Methyltransferase domain-containing protein, from Actinomycetota (the sequence may be one domain of it): MASRRARFRFFYRVGFTPWEGHPIGQGLRDLVEGAAGTQALPTGSALDLGCGTGDCAVYLAQHGWNVTGVDYVAKPLDKARAKAAAAGVAVDFVRADVTQLSQSGIGAAFDLIVDNGCIHNMSGGDRDAYVREVSAVAAPDARLFIVAFPPGGRFGVPGIDRAEIERRFTAGWTLLSTGQERALDDKTPTYYYLFQRRP
Starting binder, a nanobody, with both chains numbered sequentially: EVQLQASGGGLVQPGGSLRLSCAASGITVSDYNMSWYRQAPGKQREVVATILTNGRTWYQDSVEGRFTISRDMAKNTVYLQMNSLKPEDTAVYFCNARSFLGTPQTYWGQGTQVTVSS

Structure prediction before any mutation:
Amino acid sequence: MASRRARFRFFYRVGFTPWEGHPIGQGLRDLVEGAAGTQALPTGSALDLGCGTGDCAVYLAQHGWNVTGVDYVAKPLDKARAKAAAAGVAVDFVRADVTQLSQSGIGAAFDLIVDNGCIHNMSGGDRDAYVREVSAVAAPDARLFIVAFPPGGRFGVPGIDRAEIERRFTAGWTLLSTGQERALDDKTPTYYYLFQRRP
Amino acid sequence: EVQLQASGGGLVQPGGSLRLSCAASGITVSDYNMSWYRQAPGKQREVVATILTNGRTWYQDSVEGRFTISRDMAKNTVYLQMNSLKPEDTAVYFCNARSFLGTPQTYWGQGTQVTVSS
Repeated sequence: MASRRARFRFFYRVGFTPWEGHPIGQGLRDLVEGAAGTQALPTGSALDLGCGTGDCAVYLAQHGWNVTGVDYVAKPLDKARAKAAAAGVAVDFVRADVTQLSQSGIGAAFDLIVDNGCIHNMSGGDRDAYVREVSAVAAPDARLFIVAFPPGGRFGVPGIDRAEIERRFTAGWTLLSTGQERALDDKTPTYYYLFQRRP
Repeated sequence: EVQLQASGGGLVQPGGSLRLSCAASGITVSDYNMSWYRQAPGKQREVVATILTNGRTWYQDSVEGRFTISRDMAKNTVYLQMNSLKPEDTAVYFCNARSFLGTPQTYWGQGTQVTVSS
């Protein structure tokens, strides 16, 4: 079977990106903008993992974050840079492997790390490296916000369930909240997981 | 032209100390997220310490409590104070600057060798 990287590379090359243009989910909006009875997260340095064409990264930058967006595939980053320019915000878009973040020249001390559809695409071994690298570059009280499909997801995405996410992050992270995001189509449930880095 | 000139490396015994300096020209260090990276023999370059524009600092777990990143605005210089050095700290150390002002920019300095001999 073609690797996850090869499949997404081909999709971007031919312009087949049905996951693009989706609204920013309410869970992330509540964290960034605040909700009734809960203040917005204080701004700082943010990392958008698997940023694609930059929708999430641009959203964060519009709300005052210093944003780094990383993606393995180069073509969507060109579109992401154009999108940020059109929105009048600065985002540092870097071609990088999320299993090698500490080696990618993006620095560290990220106060907010967002995974809007990244880990659920990865193999088990890559997920081990992902957790290690995300933990390595996170600031001490960092928030990690993950949006993922459960197994059986769209477009050959392996998916990841709550039990696996909790198991993988339990050593260094505390789960603060989780729930179902409103799906853009009603047929594919999407879940969010909000973690905080433990000292 | 932007230049990051790293210096202060050398040979030191285990338990010793060194202070690395990264003198910047062409940029103002307080406008940049400044990082130290190191590359040990046979390994990839990895981030060791970072100081953000707002002054917050971060350290790799293996150096926490032993290394301190700081900056001197008057000298436009970033420092890495390395205490309690161990043989595994042997590496070439590199200074890195990242900015989010205007078009994002990344700059690397030349390396300075740190050798901790047993």
Every structure and every binding effect described here is computed from models; none has been measured.

What happens when the binder's CDR2 mutation N54->D swaps a neutral side chain for a negatively charged one of similar size? The mutant is predicted to bind better than the starting design, so D54 joins the baseline. The contacts don't explain why: neither N54 nor D54 has a steady contact with the target. The gain is best noted as a prediction without a visible cause.

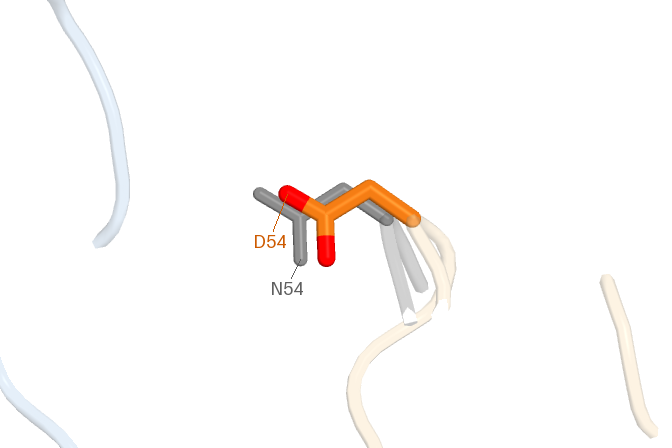
The binder's N54->D, with the old side chain in gray, the new one in orange and target residues in blue, though none is close enough to be drawn. These views use one predicted model apiece and draw its polar contacts as dashes; the description keeps to bonds found in a majority of the models.

Can the binder's W58, also in CDR2, be replaced by a small acidic residue, W58->D? Predicted affinity is far lower than the baseline's, and W58 stays. In the baseline, W58 packs against the target's A108 and A109, and its side chain hydrogen-bonds to the backbone of A138. The model gives no reliable placement for D58, so its contacts can't be read. A likely reason is that aspartate has no large aromatic ring to cover the alanines.

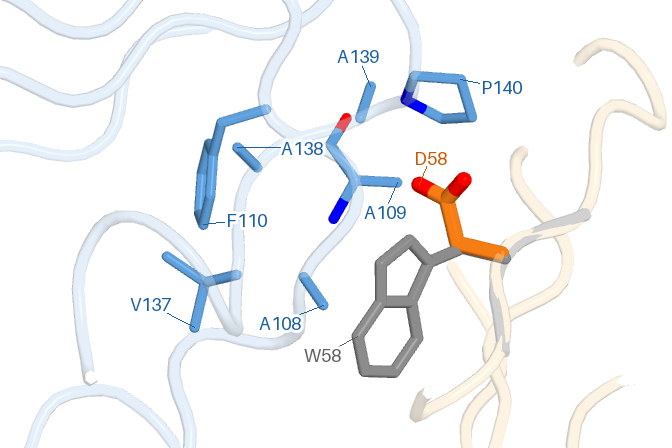
The binder's W58->D laid onto the earlier design's pose, near the target's A108, A109 and A138.

How does the interface respond to R98->S in the binder's CDR3, where a long, positively charged side chain becomes a short, neutral one? The mutant is predicted to bind far worse, so the baseline keeps R98. That arginine does several jobs: a salt bridge with the target's D92, a hydrogen bond to T68, another to the backbone of I106, and packing against I106. The pose with S98 is too uncertain to interpret. Serine carries no charge to pair with D92, which probably accounts for at least part of the loss.

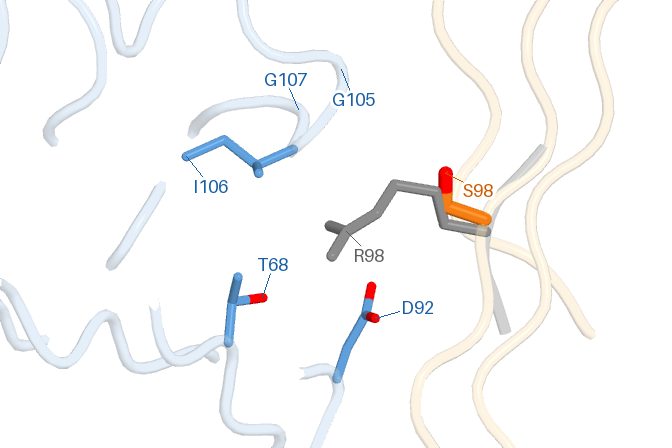
The binder's R98->S laid onto the earlier design's pose, near the target's T68, D92 and I106.

If positive charge is kept at the binder's position 56 in CDR2, is R56->K an even trade? The modelled interaction gets much weaker, and R56 is retained. R56 forms a salt bridge with the target's D111. Lysine could in principle pair with the same aspartate, but the model doesn't place K56 with confidence. It seems that positive charge alone isn't enough here, and that arginine's larger charged group matters too.

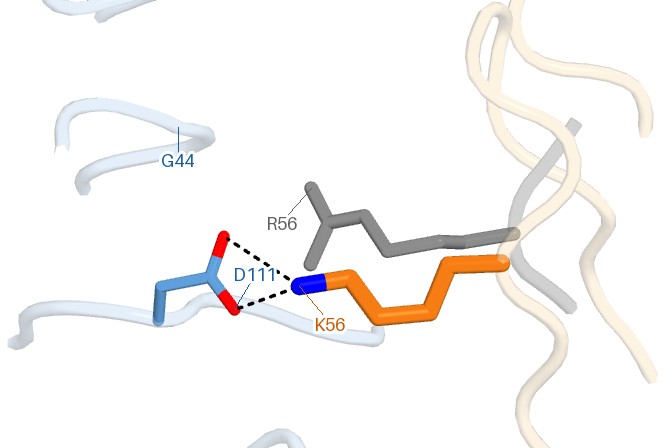
The binder's R56->K, near the target's D111 and G44.

What do two CDR3 mutations do together, N96->D/P104->N? This double mutant shows a large predicted loss, and neither mutation is carried forward. In the baseline, the binder's N96 makes only a glancing contact with the target's G105, while P104 packs against A90, V91 and D92. Neither new residue has a trustworthy placement. One possible factor is the polar N104 facing the nonpolar A90 and V91, but the pair was changed together, so the loss can't be assigned to either mutation.

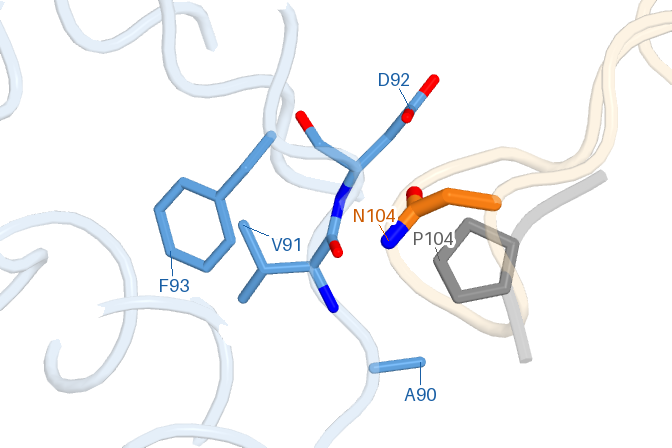
The P104->N half of the binder's double mutant laid onto the earlier design's pose, near the target's A90, V91 and D92.

And P104 changed by itself, to a small polar residue, P104->S? Predicted affinity is again much lower than the baseline's, so the proline remains. The binder's P104 packs against the target's A90, V91 and D92, whereas S104 can't be positioned reliably. Serine is smaller and more polar than proline, so it probably suits the nonpolar part of this patch less well.

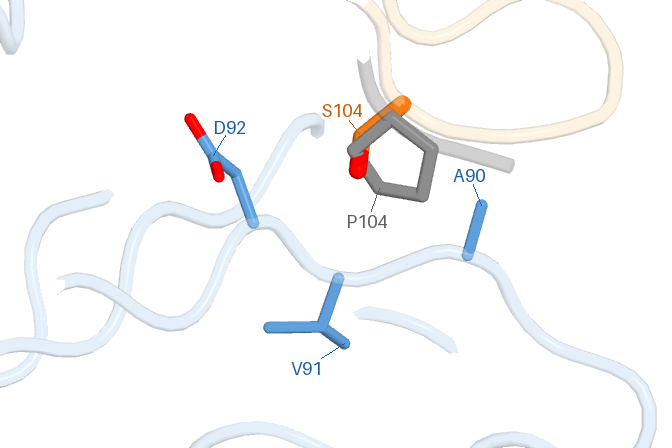
The binder's P104->S, near the target's A90, V91 and D92.

Does a somewhat larger polar side chain fit at the binder's position 35 in CDR1, as in S35->N? It is predicted to improve binding, and N35 enters the baseline. S35 only brushes the target's G107; N35 brushes both G107 and A108. Elsewhere, the binder's V47 loses its packing against G107, so the contact picture is mixed. Asparagine's extra size may help it reach A108, though such slight contacts are thin evidence.

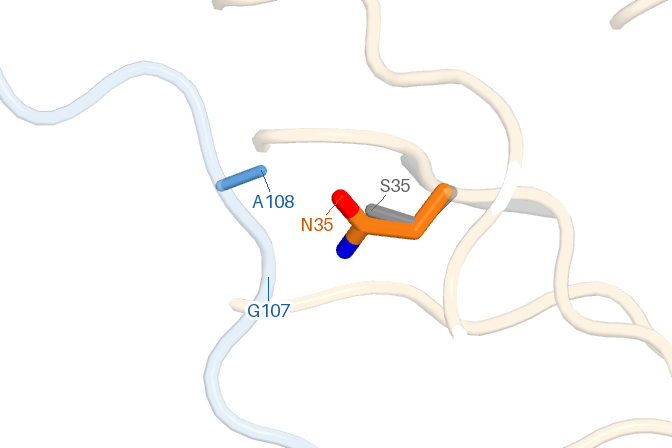
The binder's S35->N, near the target's G107 and A108.

What is the combined effect of N33->E in CDR1 and L101->R in CDR3, two mutations that each bring in a charge? The double mutant yields a predicted gain over the baseline, and both mutations are kept. The binder's N33 grazes only the target's S45, while E33 also comes near I106, G107 and A108, all lightly. Neither L101 nor R101 has a steady contact. Glutamate's longer side chain may explain the wider reach at position 33, but the gain belongs to the pair, because neither mutation was tested alone.

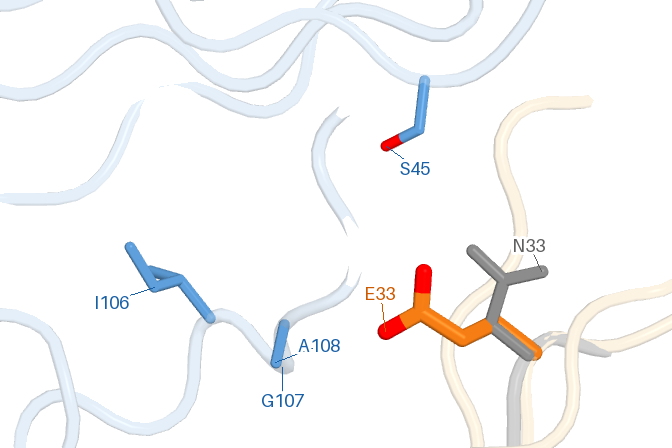
The N33->E half of the binder's double mutant, near the target's S45, I106, G107 and A108.

Position 104 of the binder lies beside the target's acidic D92, so what does a positive charge do there, in P104->R? The mutant is predicted to bind far worse, and P104 stays in the baseline. Yet R104 does form a salt bridge with D92 and still packs against V91 and D92. It gives up the packing against A90, while the binder's W58 gains packing against A136. These contacts don't account for so large a loss. At most, they suggest that a new salt bridge doesn't make up for putting a long, charged side chain in this spot.

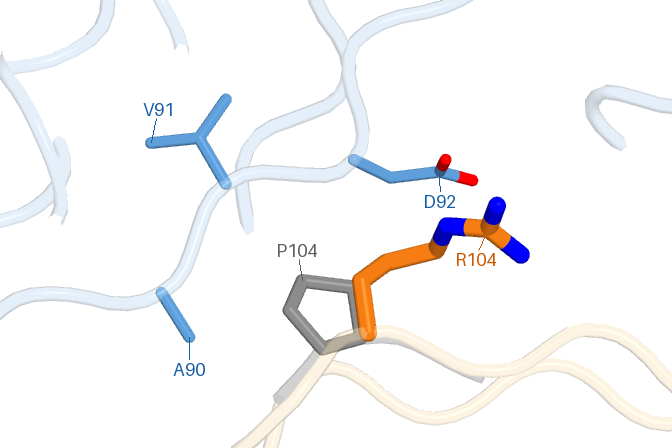
The binder's P104->R, near the target's A90, V91 and D92.

Would an aromatic ring that is only weakly basic serve at position 56, as in the binder's R56->H? Binding is predicted to be severely impaired, so R56 is kept. The arginine's salt bridge with the target's D111 is the contact at stake, and no dependable pose shows what H56 does instead. Histidine is shorter and often uncharged, which likely makes it a poorer partner for the aspartate.

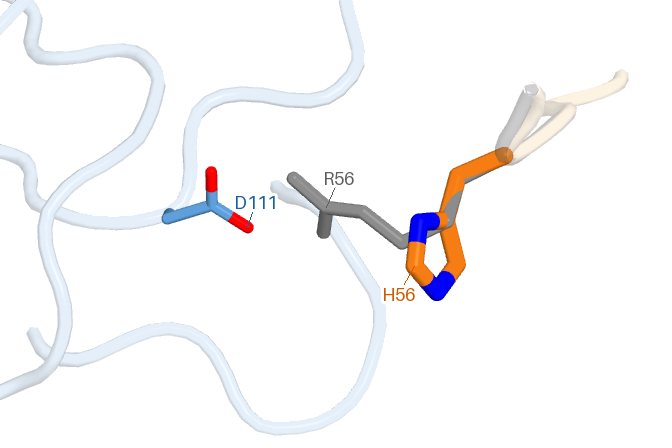
The binder's R56->H laid onto the earlier design's pose, near the target's D111.

Can proline stand in for the aromatic residue at the binder's CDR3 position 100, F100->P? The answer is a large predicted loss, leaving F100 in the baseline. F100 packs against the target's N66, V67 and D92. P100 has no placement firm enough to compare. Proline is smaller and lacks the aromatic ring, so it probably can't fill the same space.

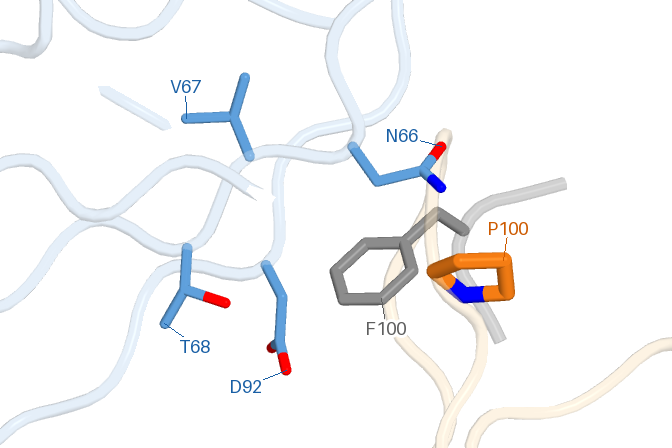
The binder's F100->P laid onto the earlier design's pose, near the target's N66, V67 and D92.

Position 35 of the binder now holds asparagine; what if it becomes a nonpolar residue of similar size, N35->V? The mutant is predicted to bind much worse than the baseline, and N35 is retained. N35 makes light contact with the target's G107 and A108, while the model is unsure where V35 belongs. As the sizes are close, the loss of polarity is the likelier cause.

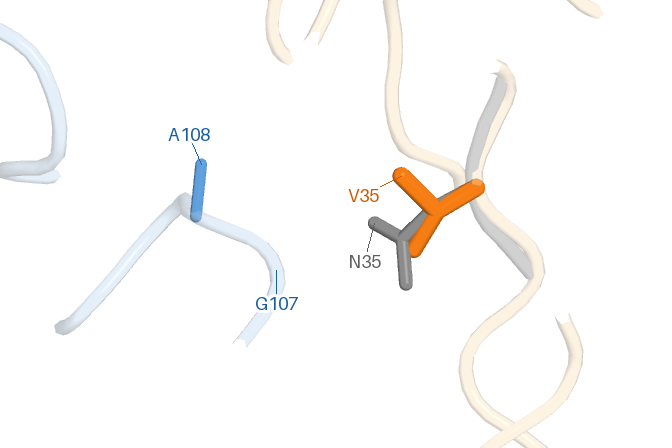
The binder's N35->V laid onto the earlier design's pose, near the target's G107 and A108.

How does a branched nonpolar side chain fare at the binder's position 104, P104->V? The modelled interaction gets stronger, and V104 replaces P104 in the baseline. Both residues pack against the target's A90, V91 and D92, so the direct contacts look the same. The binder's V47 also regains packing against G107. Valine is nonpolar, like much of this patch, which may be why it is tolerated, but the contacts only hint at why it surpasses proline.

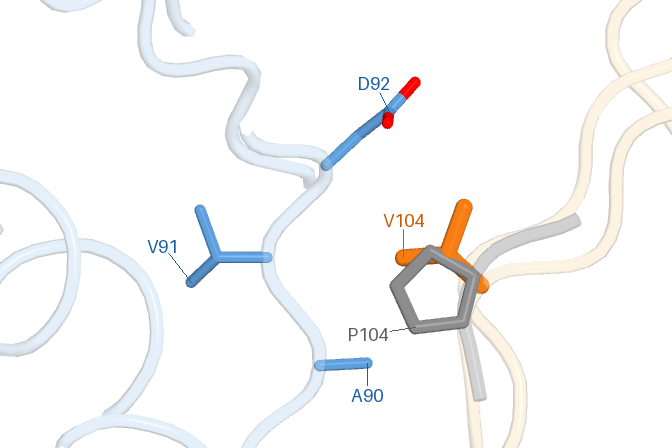
The binder's P104->V, near the target's A90, V91 and D92.

Is a bulky nonpolar side chain without a ring enough at the binder's position 100, as in F100->I? Predicted affinity is far lower than the baseline's, so F100 remains. I100 still packs against the target's N66 and D92 and adds A90 and V91, but it no longer packs against V67. Around it, V104 loses its packing against A90, and V47 loses G107. Isoleucine's lack of an aromatic ring is a plausible reason, since its own contacts are not fewer.

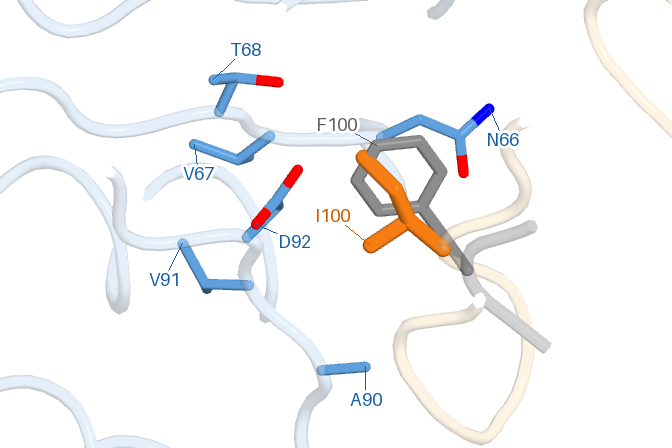
The binder's F100->I, near the target's N66, V67, A90, V91 and D92.

If position 58 of the binder keeps an aromatic ring but loses tryptophan's polar NH group, as in W58->F, does binding hold up? No: the mutant is predicted to bind far worse, and W58 stays in the baseline. The tryptophan packs against the target's A108, A109 and A136, and its side chain hydrogen-bonds to the backbone of A136. F58 has no clear placement. Phenylalanine is smaller and can't make that hydrogen bond, so a ring by itself appears insufficient.

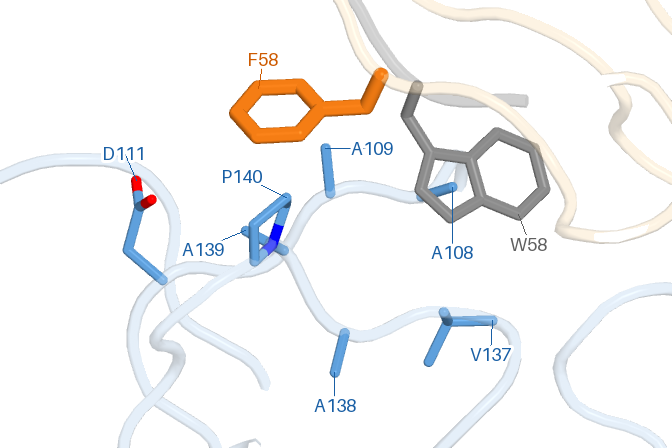
The binder's W58->F, near the target's A108, A109 and A138.

What does an uncharged, nonpolar side chain do at the binder's position 56, R56->L? It brings a large predicted loss, and the baseline keeps its arginine. R56 has its salt bridge with the target's D111, which leucine can't form because it carries no charge. The pose of L56 is too doubtful to show any contact that might compensate.

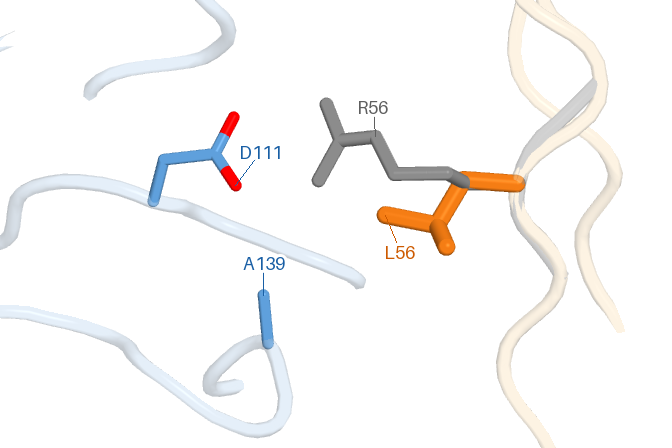
The binder's R56->L laid onto the earlier design's pose, near the target's D111 and A139.

Finally, what follows when the binder's E33 gives way to a nonpolar residue, E33->L? Binding is predicted to be much worse than the baseline's, so E33 is kept. The glutamate lies lightly against the target's I106 and G107, and L33 can't be placed with confidence. Losing the charge and polarity may be what hurts, though such faint contacts can't settle it.

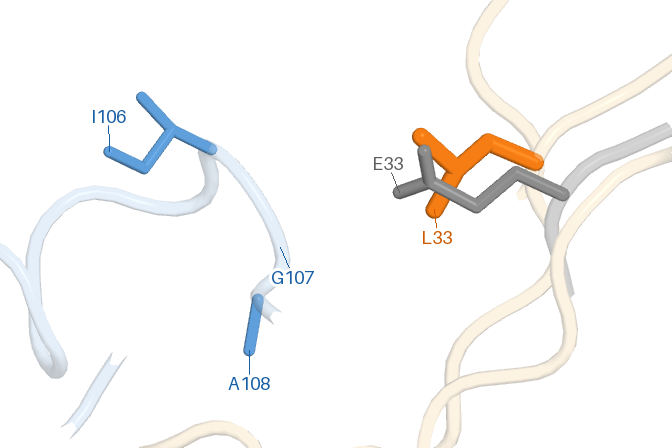
The binder's E33->L, near the target's I106, G107 and A108.

The overall best design therefore carries N33->E, S35->N, N54->D, L101->R and P104->V, and is predicted to bind far better than the starting nanobody: EVQLQASGGGLVQPGGSLRLSCAASGITVSDYEMNWYRQAPGKQREVVATILTDGRTWYQDSVEGRFTISRDMAKNTVYLQMNSLKPEDTAVYFCNARSFRGTVQTYWGQGTQVTVSS

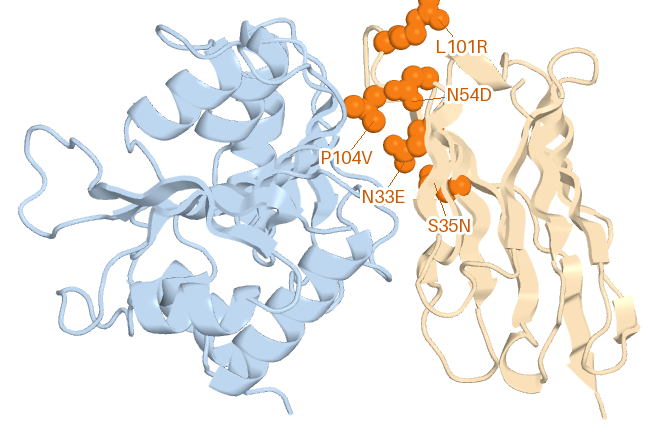
The whole complex, with the target in pale blue, the binder in pale orange and the side chains that differ from the start shown as orange spheres.

What does this target want from a binder? The predictions favor arginine at two positions. R56 pairs with the target's D111, and lysine, histidine and leucine all fail in its place. R98 pairs with D92 and also bonds to T68 and the backbone of I106; serine, the only substitute tried, is much worse.

They also favor two large aromatic residues. W58 covers A108, A109 and A136 and adds a hydrogen bond to the target's backbone, a combination that neither aspartate nor phenylalanine offers. F100 packs against N66, V67 and D92, and neither proline nor isoleucine replaces it.

At position 104, against A90, V91 and D92, a compact nonpolar side chain is favored: valine over proline, with serine and arginine both much worse. Asparagine also fails there, but only in company with N96->D.

Near G107 and A108, polar residues look best at position 35, where asparagine beats serine and valine does badly. At position 33 glutamate is far better than leucine, though its advantage over asparagine is unproven because it arrived with L101->R. The benefit of D54 remains unexplained.

Things to avoid, then, are trimming the two aromatics, replacing either arginine, placing polar or charged groups at position 104, and putting nonpolar ones at 33 or 35. Y37, Q44, V47 and L52 also touch the target in the model, but no mutation tests them.